# Designing a Minibinder Against a CopZ Zinc Binding Domain Protein

The target is a CopZ zinc binding domain-containing protein from Alicyclobacillaceae, possibly just one domain of it. The binder is a 63-residue minibinder with three helices, rich in tyrosine, lysine and glutamate. Structures and outcomes alike are computed: every verdict on binding below comes from a predicted interface, not from an experiment.

Target sequence: MSDCCSSTDTNGALASDASCSIEVNDVVTKEDVDPVVCPSCEQSGTSIGLITVKSMLQPNALAELDPKQEFRFCASPSCEIVYFGTKGQHFRLKNLRRAVFQKSQDEQVEVCYCFGWNRIRIKTELEEDGQSTAVSSISAHIKAGRCACEINNPQGSCCLGNVAKVVKEVRESLYG

Starting binder sequence: YKKYEEEYYYVYFQEYFYKYFEKLKNLSVEEFVKFLEKIEKIFEKYDDNYKFNKIKILWLKRI

The two are predicted to dock like this:
């Protein structure tokens, strides 16, 4: 169904299939009438698939999940809420089975969960080799169909942008 | 007795999961998640999380 880093969800092909089903009543029912924002930080977040939420929740939180709503992912660094839904259900960091990269300063937390990249691993490569293989290695794995970001990454989408940013940040910290 | 038991179960993993699907549907959410974690660890031992991920996706869609 969804590829981690080559999904059309991350491309500019916004809702193109929705426009193909243009019946006036159907289009009206698909519009965001009441935008949902994070109940703590009030940011709109990004749409997140239910399968990602199911995969990330600890068993006790998963047992309480109401699957008949749409969830959004809150990436705000200082916000404790990770997922918030259209019916007001929300889940905090303590409800997840793994750390969320956007909300942690721990260098051991993965920026790429599928293939085990974190700041420490990137830093080690930069110190030892002057360059990092993280982006090229992850890209090769994605090309080979090995990525499952929708169940492995709390953000539910491709990590390559995050990884590239981390490589730049770590290089600046070391050299500059 | 089975000489290469882990390799045998790893090779037939998909057939075992589908065979027991109705039994797995009777588990609580907590029991089901614990079962998935046990199987995930087996696939990690064989360095094949990719195959397990595909099956996990199918099961998560059903719950």
């Amino acid at each position: 169904m969804s590829d981690c880093c080559s999904s059309t969800d991350t491309n500019g092909a916004l809702a193109s299939d929705a426009s193909c089903s243009i019946e006036v009543n159907d289009v009206v029912t698909k519009e965001d009438v009441d935008p949902v924002v994070c109940p703590s930080c009030e940011q709109s977040g990004t749409s997140i698939g239910l399968i990602t939420v199911k995969s990330m929740l600890q068993p006790n939180a998963l047992a309480e999940l109401d699957p008949k709503q749409e969830f959004r992912f809150c990436a705000s660094p200082s916000c404790e809420i990770v997922y918030f839904g259209t019916k007001g259900q929300h889940f905090r960091l303590k409800n997840l089975r793994r750390a969320v990269f956007q909300k942690s300063q721990d260098e051991q937390v993965e920026v790429c969960y599928c293939f085990g990249w974190n700041r420490i691993r990137i830093k080690t490569e930069l110190e030892e080799d002057g360059q990092s293989t993280a982006v090229s290695s992850i890209s090769a794995h994605i090309k080979a169909g090995r990525c499952a970001c929708e169940i492995n990454n709390p953000q539910g989408s491709c990590c390559l942008g995050n990884v590239a940013k981390v490589v730049k940040e770590v290089r600046e910290s070391l050299y500059g | 007795y089975k000489k290469y038991e882990e390799e045998y179960y790893y090779v037939y993993f998909q057939e075992y999961f589908y065979k027991y699907f109705e039994k797995l549907k009777n588990l609580s959410v907590e029991e089901f998640v614990k079962f998935l974690e046990k199987i995930e660890k087996i696939f990690e031992k064989y360095d094949d999380n990719y195959k397990f991920n595909k099956i996990k996706i199918l099961w998560l869609k059903r719950i």

How does the starting design sit? The model has no settled answer. It offers no placement on the target that can be trusted, so none of the starting contacts can be read. Each variant below is built on the incumbent, the best design so far, and compared with it.

## Helix three: positions 53 and 50

The first variant makes three changes: tyrosine 4 to phenylalanine, phenylalanine 13 to valine, and asparagine 53 to tryptophan. Predicted binding to the target improves, tentatively, and all three carry forward. Binder Trp53 now lies against target Cys114, Ala148, Ile151 and Asn152, while Phe4 and Val13, on helix one, have no lasting contact. A broad aromatic ring probably covers this patch better than a small polar side chain, though the trio was never separated.

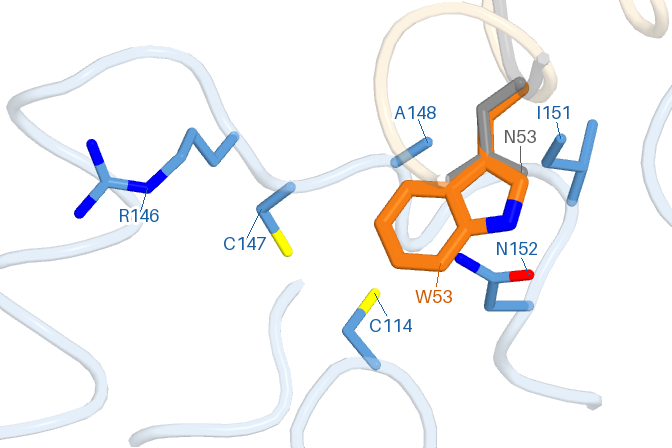
Asparagine 53 to tryptophan, with the old side chain in gray, the new one in orange and target residues including Cys114, Ala148, Ile151 and Asn152 in blue. Each close-up shows one of several predicted models, with close polar atoms joined by dashes; the discussion ignores those that don't recur across predictions.

The next variant changes tyrosine 50 to glutamine. Introducing it raises the binder's predicted affinity for the target, and it joins the incumbent. Both side chains rest against target Arg146, so the contacts alone don't explain the gain. Perhaps a polar amide suits a charged arginine a little better than a tyrosine ring does.

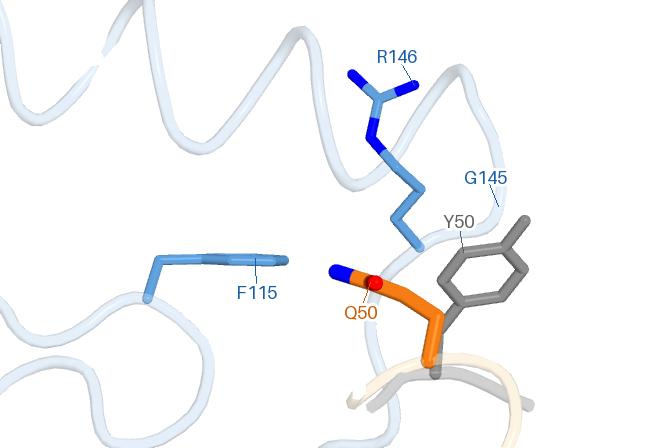
Tyrosine 50 to glutamine, near target Arg146, Phe115 and Gly145.

## Helix two: positions 34 and 33

Now lysine 34 becomes leucine. The consequence for complex formation, as modelled, is roughly no difference, and the incumbent stays. Neither side chain holds a steady contact with the target here. Nearby, binder Val29 loses its touch on target Pro59, apparently at little cost.

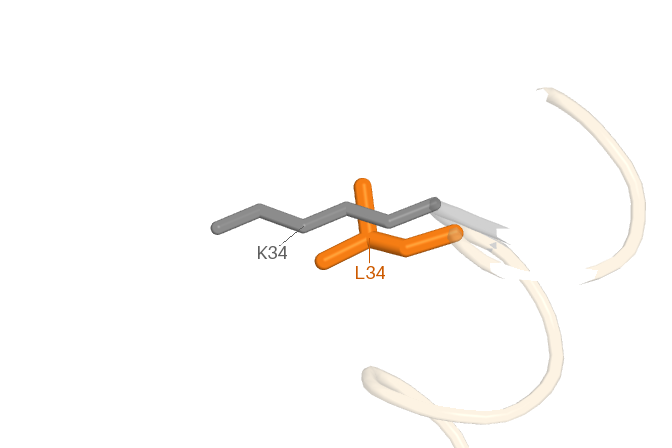
Lysine 34 to leucine, with no target residue close enough to be drawn.

One position back, valine 33 becomes glycine. Predicted binding is better than that of the incumbent, and the glycine is kept. Val33 had been pressing on target Pro59, and Gly33 only grazes it. In exchange, binder Glu30 reaches Asn60, and Lys34 and Glu37 settle against Pro59, though Val29 lets go of it. Removing a side chain may make room for these neighbors.

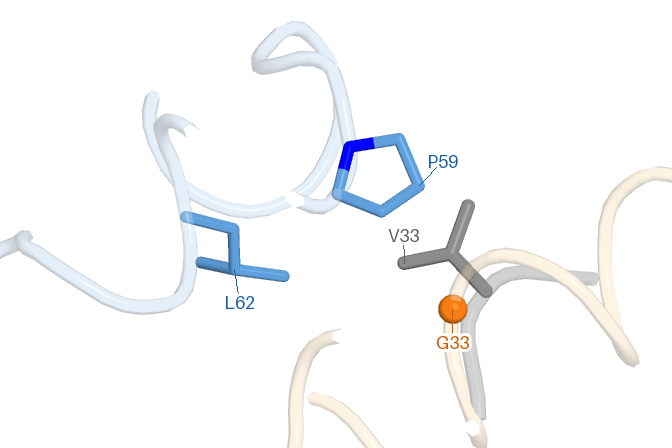
Valine 33 to glycine, beside target Pro59 and Leu62.

## Helix three: positions 57 and 60

This variant pairs isoleucine 57 to leucine with leucine 60 to tyrosine. With both introduced, the predicted affinity falls a long way, and neither is kept. In the incumbent, Ile57 sits against target Ile51 and Ile151. Leu60 covers Ile51, Lys54 and Ser55, and its backbone hydrogen-bonds to Lys54. Afterwards the model can no longer place the binder reliably. The larger, more polar tyrosine may fit poorly, but the pair doesn't say which change matters.

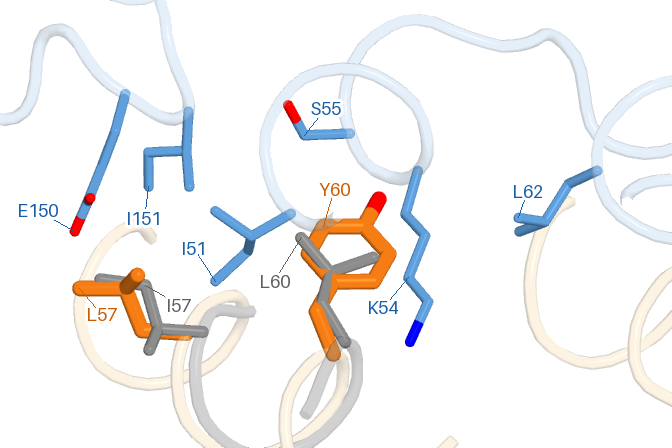
Isoleucine 57 to leucine and leucine 60 to tyrosine, near target Ile51, Lys54, Ser55 and Ile151.

Next, leucine 60 to phenylalanine, alone. With it in place the binder plausibly binds the target much worse, by prediction, and the incumbent stands. The trusted placement disappears again. This time position 60 is isolated, and since phenylalanine is as greasy as leucine, the likelier problem is its bulky ring.

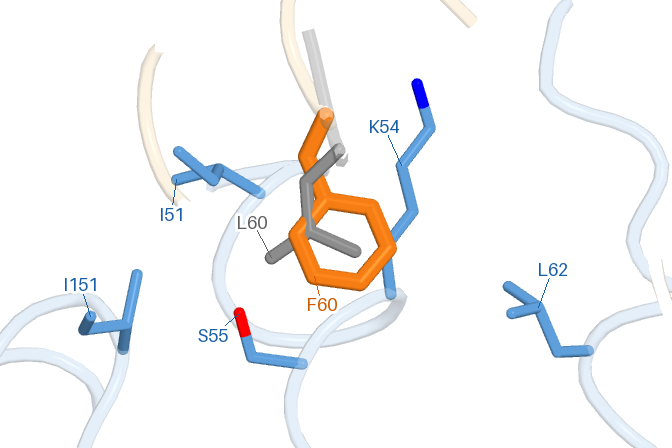
Leucine 60 to phenylalanine, near target Ile51, Lys54 and Ser55.

Another variant combines phenylalanine 17 to tyrosine, lysine 34 to leucine, and isoleucine 57 to lysine. Predicted binding improves, tentatively, and all three are carried forward. Lys57 still lies along target Ile51 and Ile151, and adds a salt bridge to Glu150. Leu34 keeps the contact with Pro59 that Lys34 had, and Tyr17 touches nothing steadily. The new charge pairing is a plausible source of the gain, but the trio isn't separated.

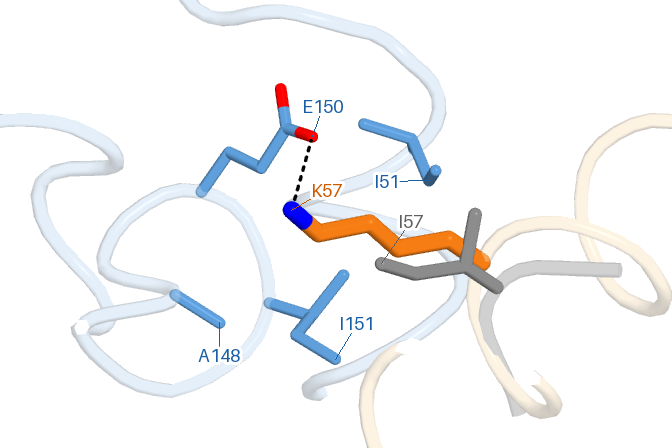
Isoleucine 57 to lysine, near target Ile51, Glu150 and Ile151.

## Charged and polar contacts: positions 30, 37, 56 and 61

Here glutamates 30 and 37 both become glutamine, and lysine 56 becomes leucine. Introducing the three sharply lowers the binder's predicted affinity, and none is kept. Before, Glu30 met target Pro59 and Asn60, and Glu37 met Pro59. Lys56 hydrogen-bonded to Ser55 and lay against Ile151, despite the like charge of nearby Arg97. Now no placement is reliable. Leucine's side chain cannot replace that hydrogen bond, which may be part of the trouble.

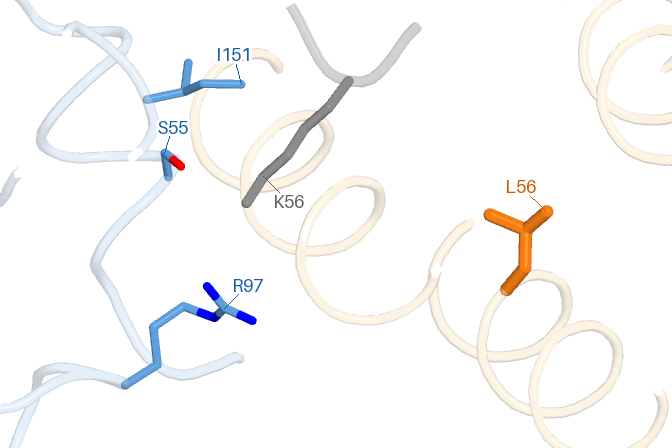
Lysine 56 to leucine, laid onto the earlier design's pose near target Ser55, Arg97 and Ile151.

The following variant takes glutamate 37 to aspartate, lysine 56 to leucine, and lysine 61 to valine. The consequence for complex formation is a large predicted loss, and the incumbent remains. Lys61 had rested on target Ile51, but again the new contacts can't be read. Leucine 56 appears in this variant as in the previous one, which invites suspicion without proving anything.

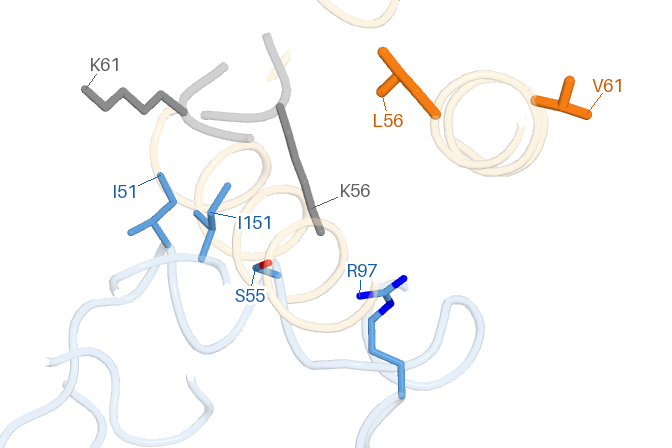
Lysine 56 to leucine and lysine 61 to valine, laid onto the earlier design's pose near target Ile51, Ser55, Arg97 and Ile151.

Lysine 56 to asparagine tests that position by itself. Predicted binding is far worse than the incumbent's, so the lysine stays. The binder shifts to a different pose, where Asn56 has no steady contact. Asparagine is polar but much shorter than lysine, so polarity without reach is probably not enough.

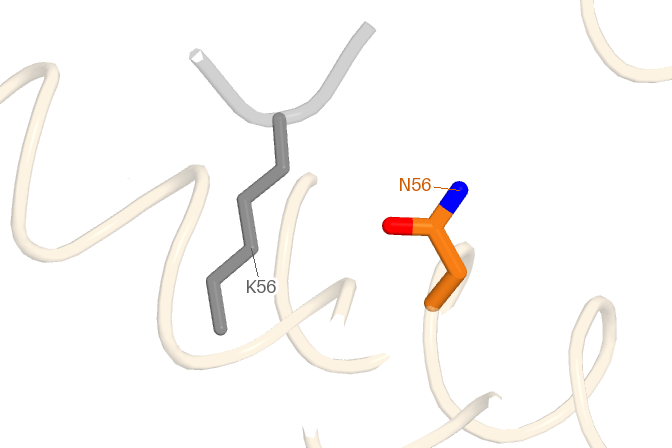
Lysine 56 to asparagine, with the old binder laid onto the new pose and no target residue close enough to be drawn.

Glutamate 37 to aspartate now gets its own test. With it introduced, the predicted affinity holds about steady, and the change isn't adopted. Glu37 leans on target Pro59, whereas Asp37 forms a salt bridge with Arg97. One contact seems to make up for the other.

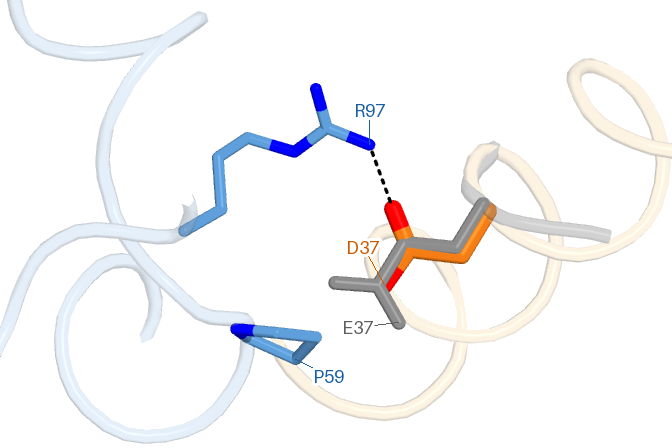
Glutamate 37 to aspartate, near target Pro59 and Arg97.

A further variant makes glutamate 30 threonine, glutamate 37 methionine, and leucine 60 isoleucine. With these in place the binder plausibly binds much worse, by prediction, and all three are dropped. Thr30 keeps Pro59 but loses Asn60, and Met37 touches both Pro59 and Arg97. Ile60 still covers Ile51 and Ser55, and touches Lys54, yet the backbone hydrogen bond to Lys54 is gone, as is the one from Lys56 to Ser55. Those two losses may contribute, though no single change can be blamed.

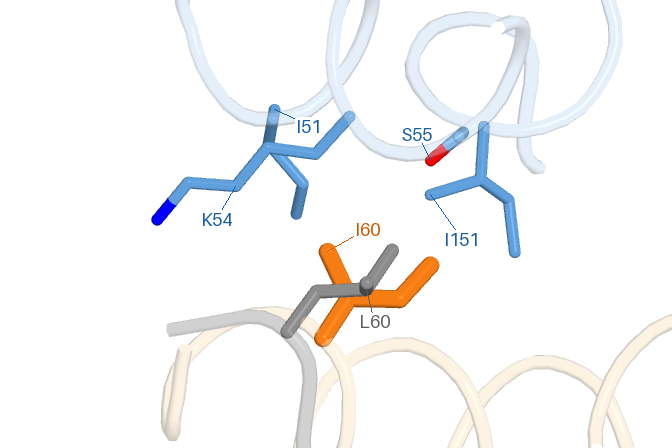
Leucine 60 to isoleucine, near target Ile51, Lys54, Ser55 and Ile151.

Valine 29 to phenylalanine, tryptophan 53 to tyrosine and lysine 56 to glutamate come together next. Predicted binding is strongly reduced, and the incumbent holds. Val29 had sat against target Leu62 and Ala63, and Trp53 and Lys56 had held their usual patches. No reliable placement survives. Glutamate reverses the charge at position 56, and tyrosine offers a smaller ring than tryptophan, but the blame can't be divided.

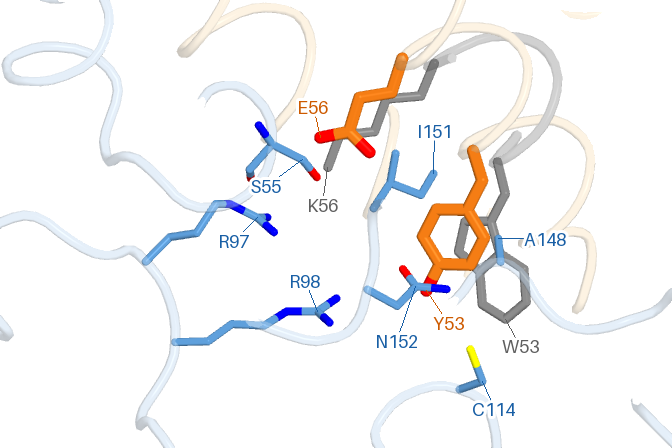
Tryptophan 53 to tyrosine and lysine 56 to glutamate, laid onto the earlier design's pose near target Ser55, Arg97, Cys114, Ala148 and Ile151.

## Outer positions and the arginine edge

Lysine 3 to asparagine and glutamate 15 to lysine form the next variant. Introducing them raises the binder's predicted affinity, and both are kept. Neither position has a steady target contact before or after, so the interface doesn't explain the gain.

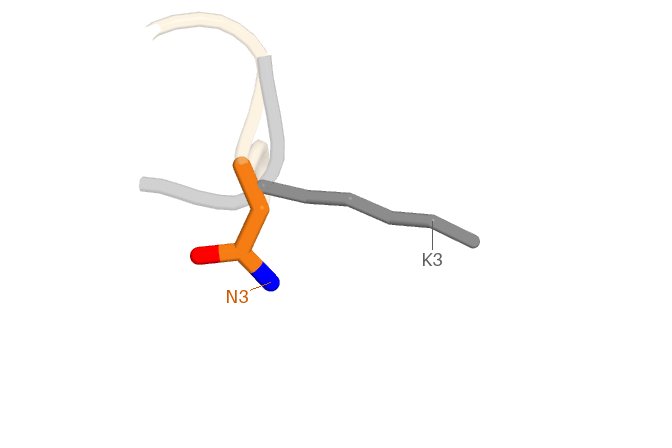
Lysine 3 to asparagine, with no target residue close enough to be drawn.

Then glutamate 40 becomes arginine, lysine 57 arginine, and isoleucine 63 phenylalanine. The consequence for complex formation is a predicted loss, and the incumbent stays. Glu40 had bridged target Arg97 and Arg98, whereas Arg40 puts like charge near Arg97, a probable penalty. Arg57 keeps the salt bridge to Glu150, and Phe63 only brushes Lys54. Glu37 also loses Pro59, and Trp53 loses Ile151.

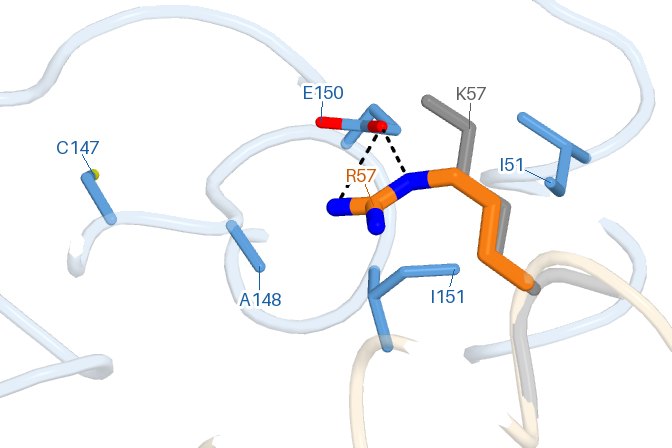
Lysine 57 to arginine, near target Ile51, Ala148, Glu150 and Ile151.

Glutamate 5 to tyrosine, glutamate 31 to isoleucine and aspartate 48 to methionine make up another variant. Predicted binding is far worse than the incumbent's, and none is kept. None of these positions steadily touches the target before or after. Three negative charges disappear, but the contacts don't show why that should matter.

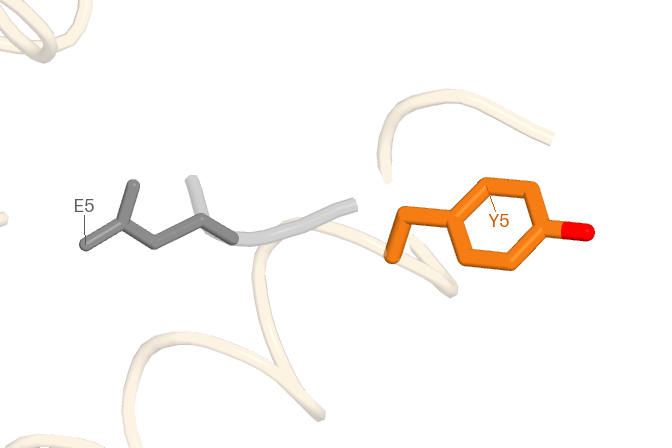
Glutamate 5 to tyrosine, with the old binder laid onto the new pose and no target residue close enough to be drawn.

Glutamate 6 to aspartate is a gentler change on helix one. With it introduced, the predicted affinity holds about steady, and the incumbent is unchanged. The charge is the same, the side chain is slightly shorter, and neither version meets the target.

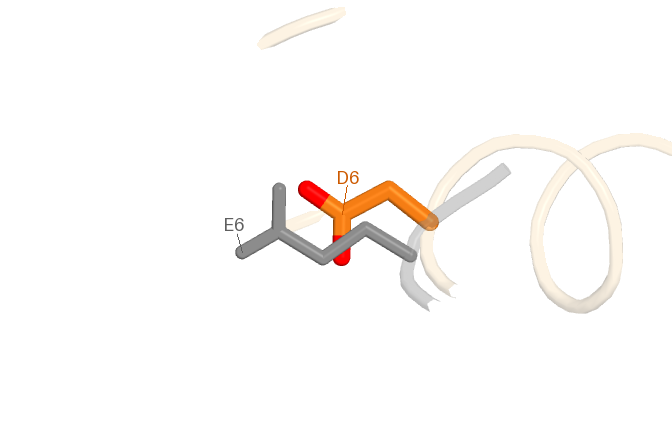
Glutamate 6 to aspartate, with no target residue close enough to be drawn.

## The best design

The overall best is the variant that added asparagine 3 and lysine 15. It is predicted to bind far better than the starting design, with a confidently modelled interface.

Final binder sequence: YKNFEEEYYYVYVQKYYYKYFEKLKNLSVEEFGLFLEKIEKIFEKYDDNQKFWKIKKLWLKRI

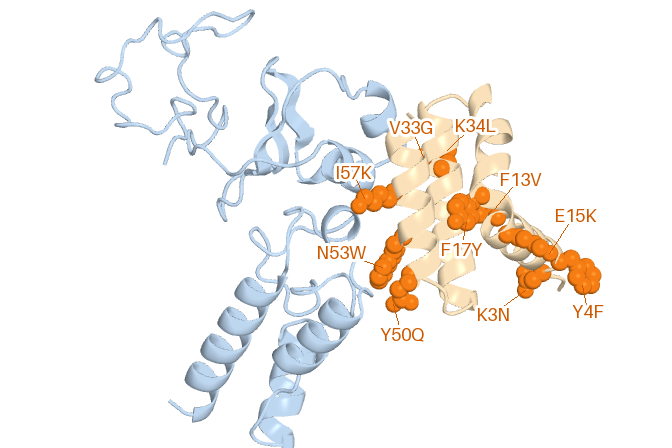
The whole final complex, with the target in pale blue, the binder in pale orange and the side chains that differ from the start as orange spheres.

## What this target wants from a binder

The predictions favor a binder that meets the target with helices two and three. On helix three, position 56 wants lysine: asparagine alone costs a great deal, and leucine and glutamate appear only in variants that lose heavily. Position 60 wants leucine. Phenylalanine alone fails there, and tyrosine and isoleucine fare badly in company.

Tryptophan at 53 suits the patch around target Cys114, Ala148 and Ile151, though it was never tested alone. Lysine at 57 can pair with Glu150 while lying along Ile51, again with its credit shared. Glutamine at 50 is favored over tyrosine beside Arg146.

On helix two, glycine at 33 is favored over valine, leaving neighbors to meet Pro59. Leucine at 34 is at least tolerated. An acid at 37 works as either glutamate or aspartate, and an acid at 40 faces Arg97 and Arg98, where positive charge looks unwise.

Avoid bulky rings at 60 and substitutes for the lysine at 56. Be careful, too, with positions that never touch the target: some changes there are neutral or helpful, but others coincide with large predicted losses that the contacts cannot explain.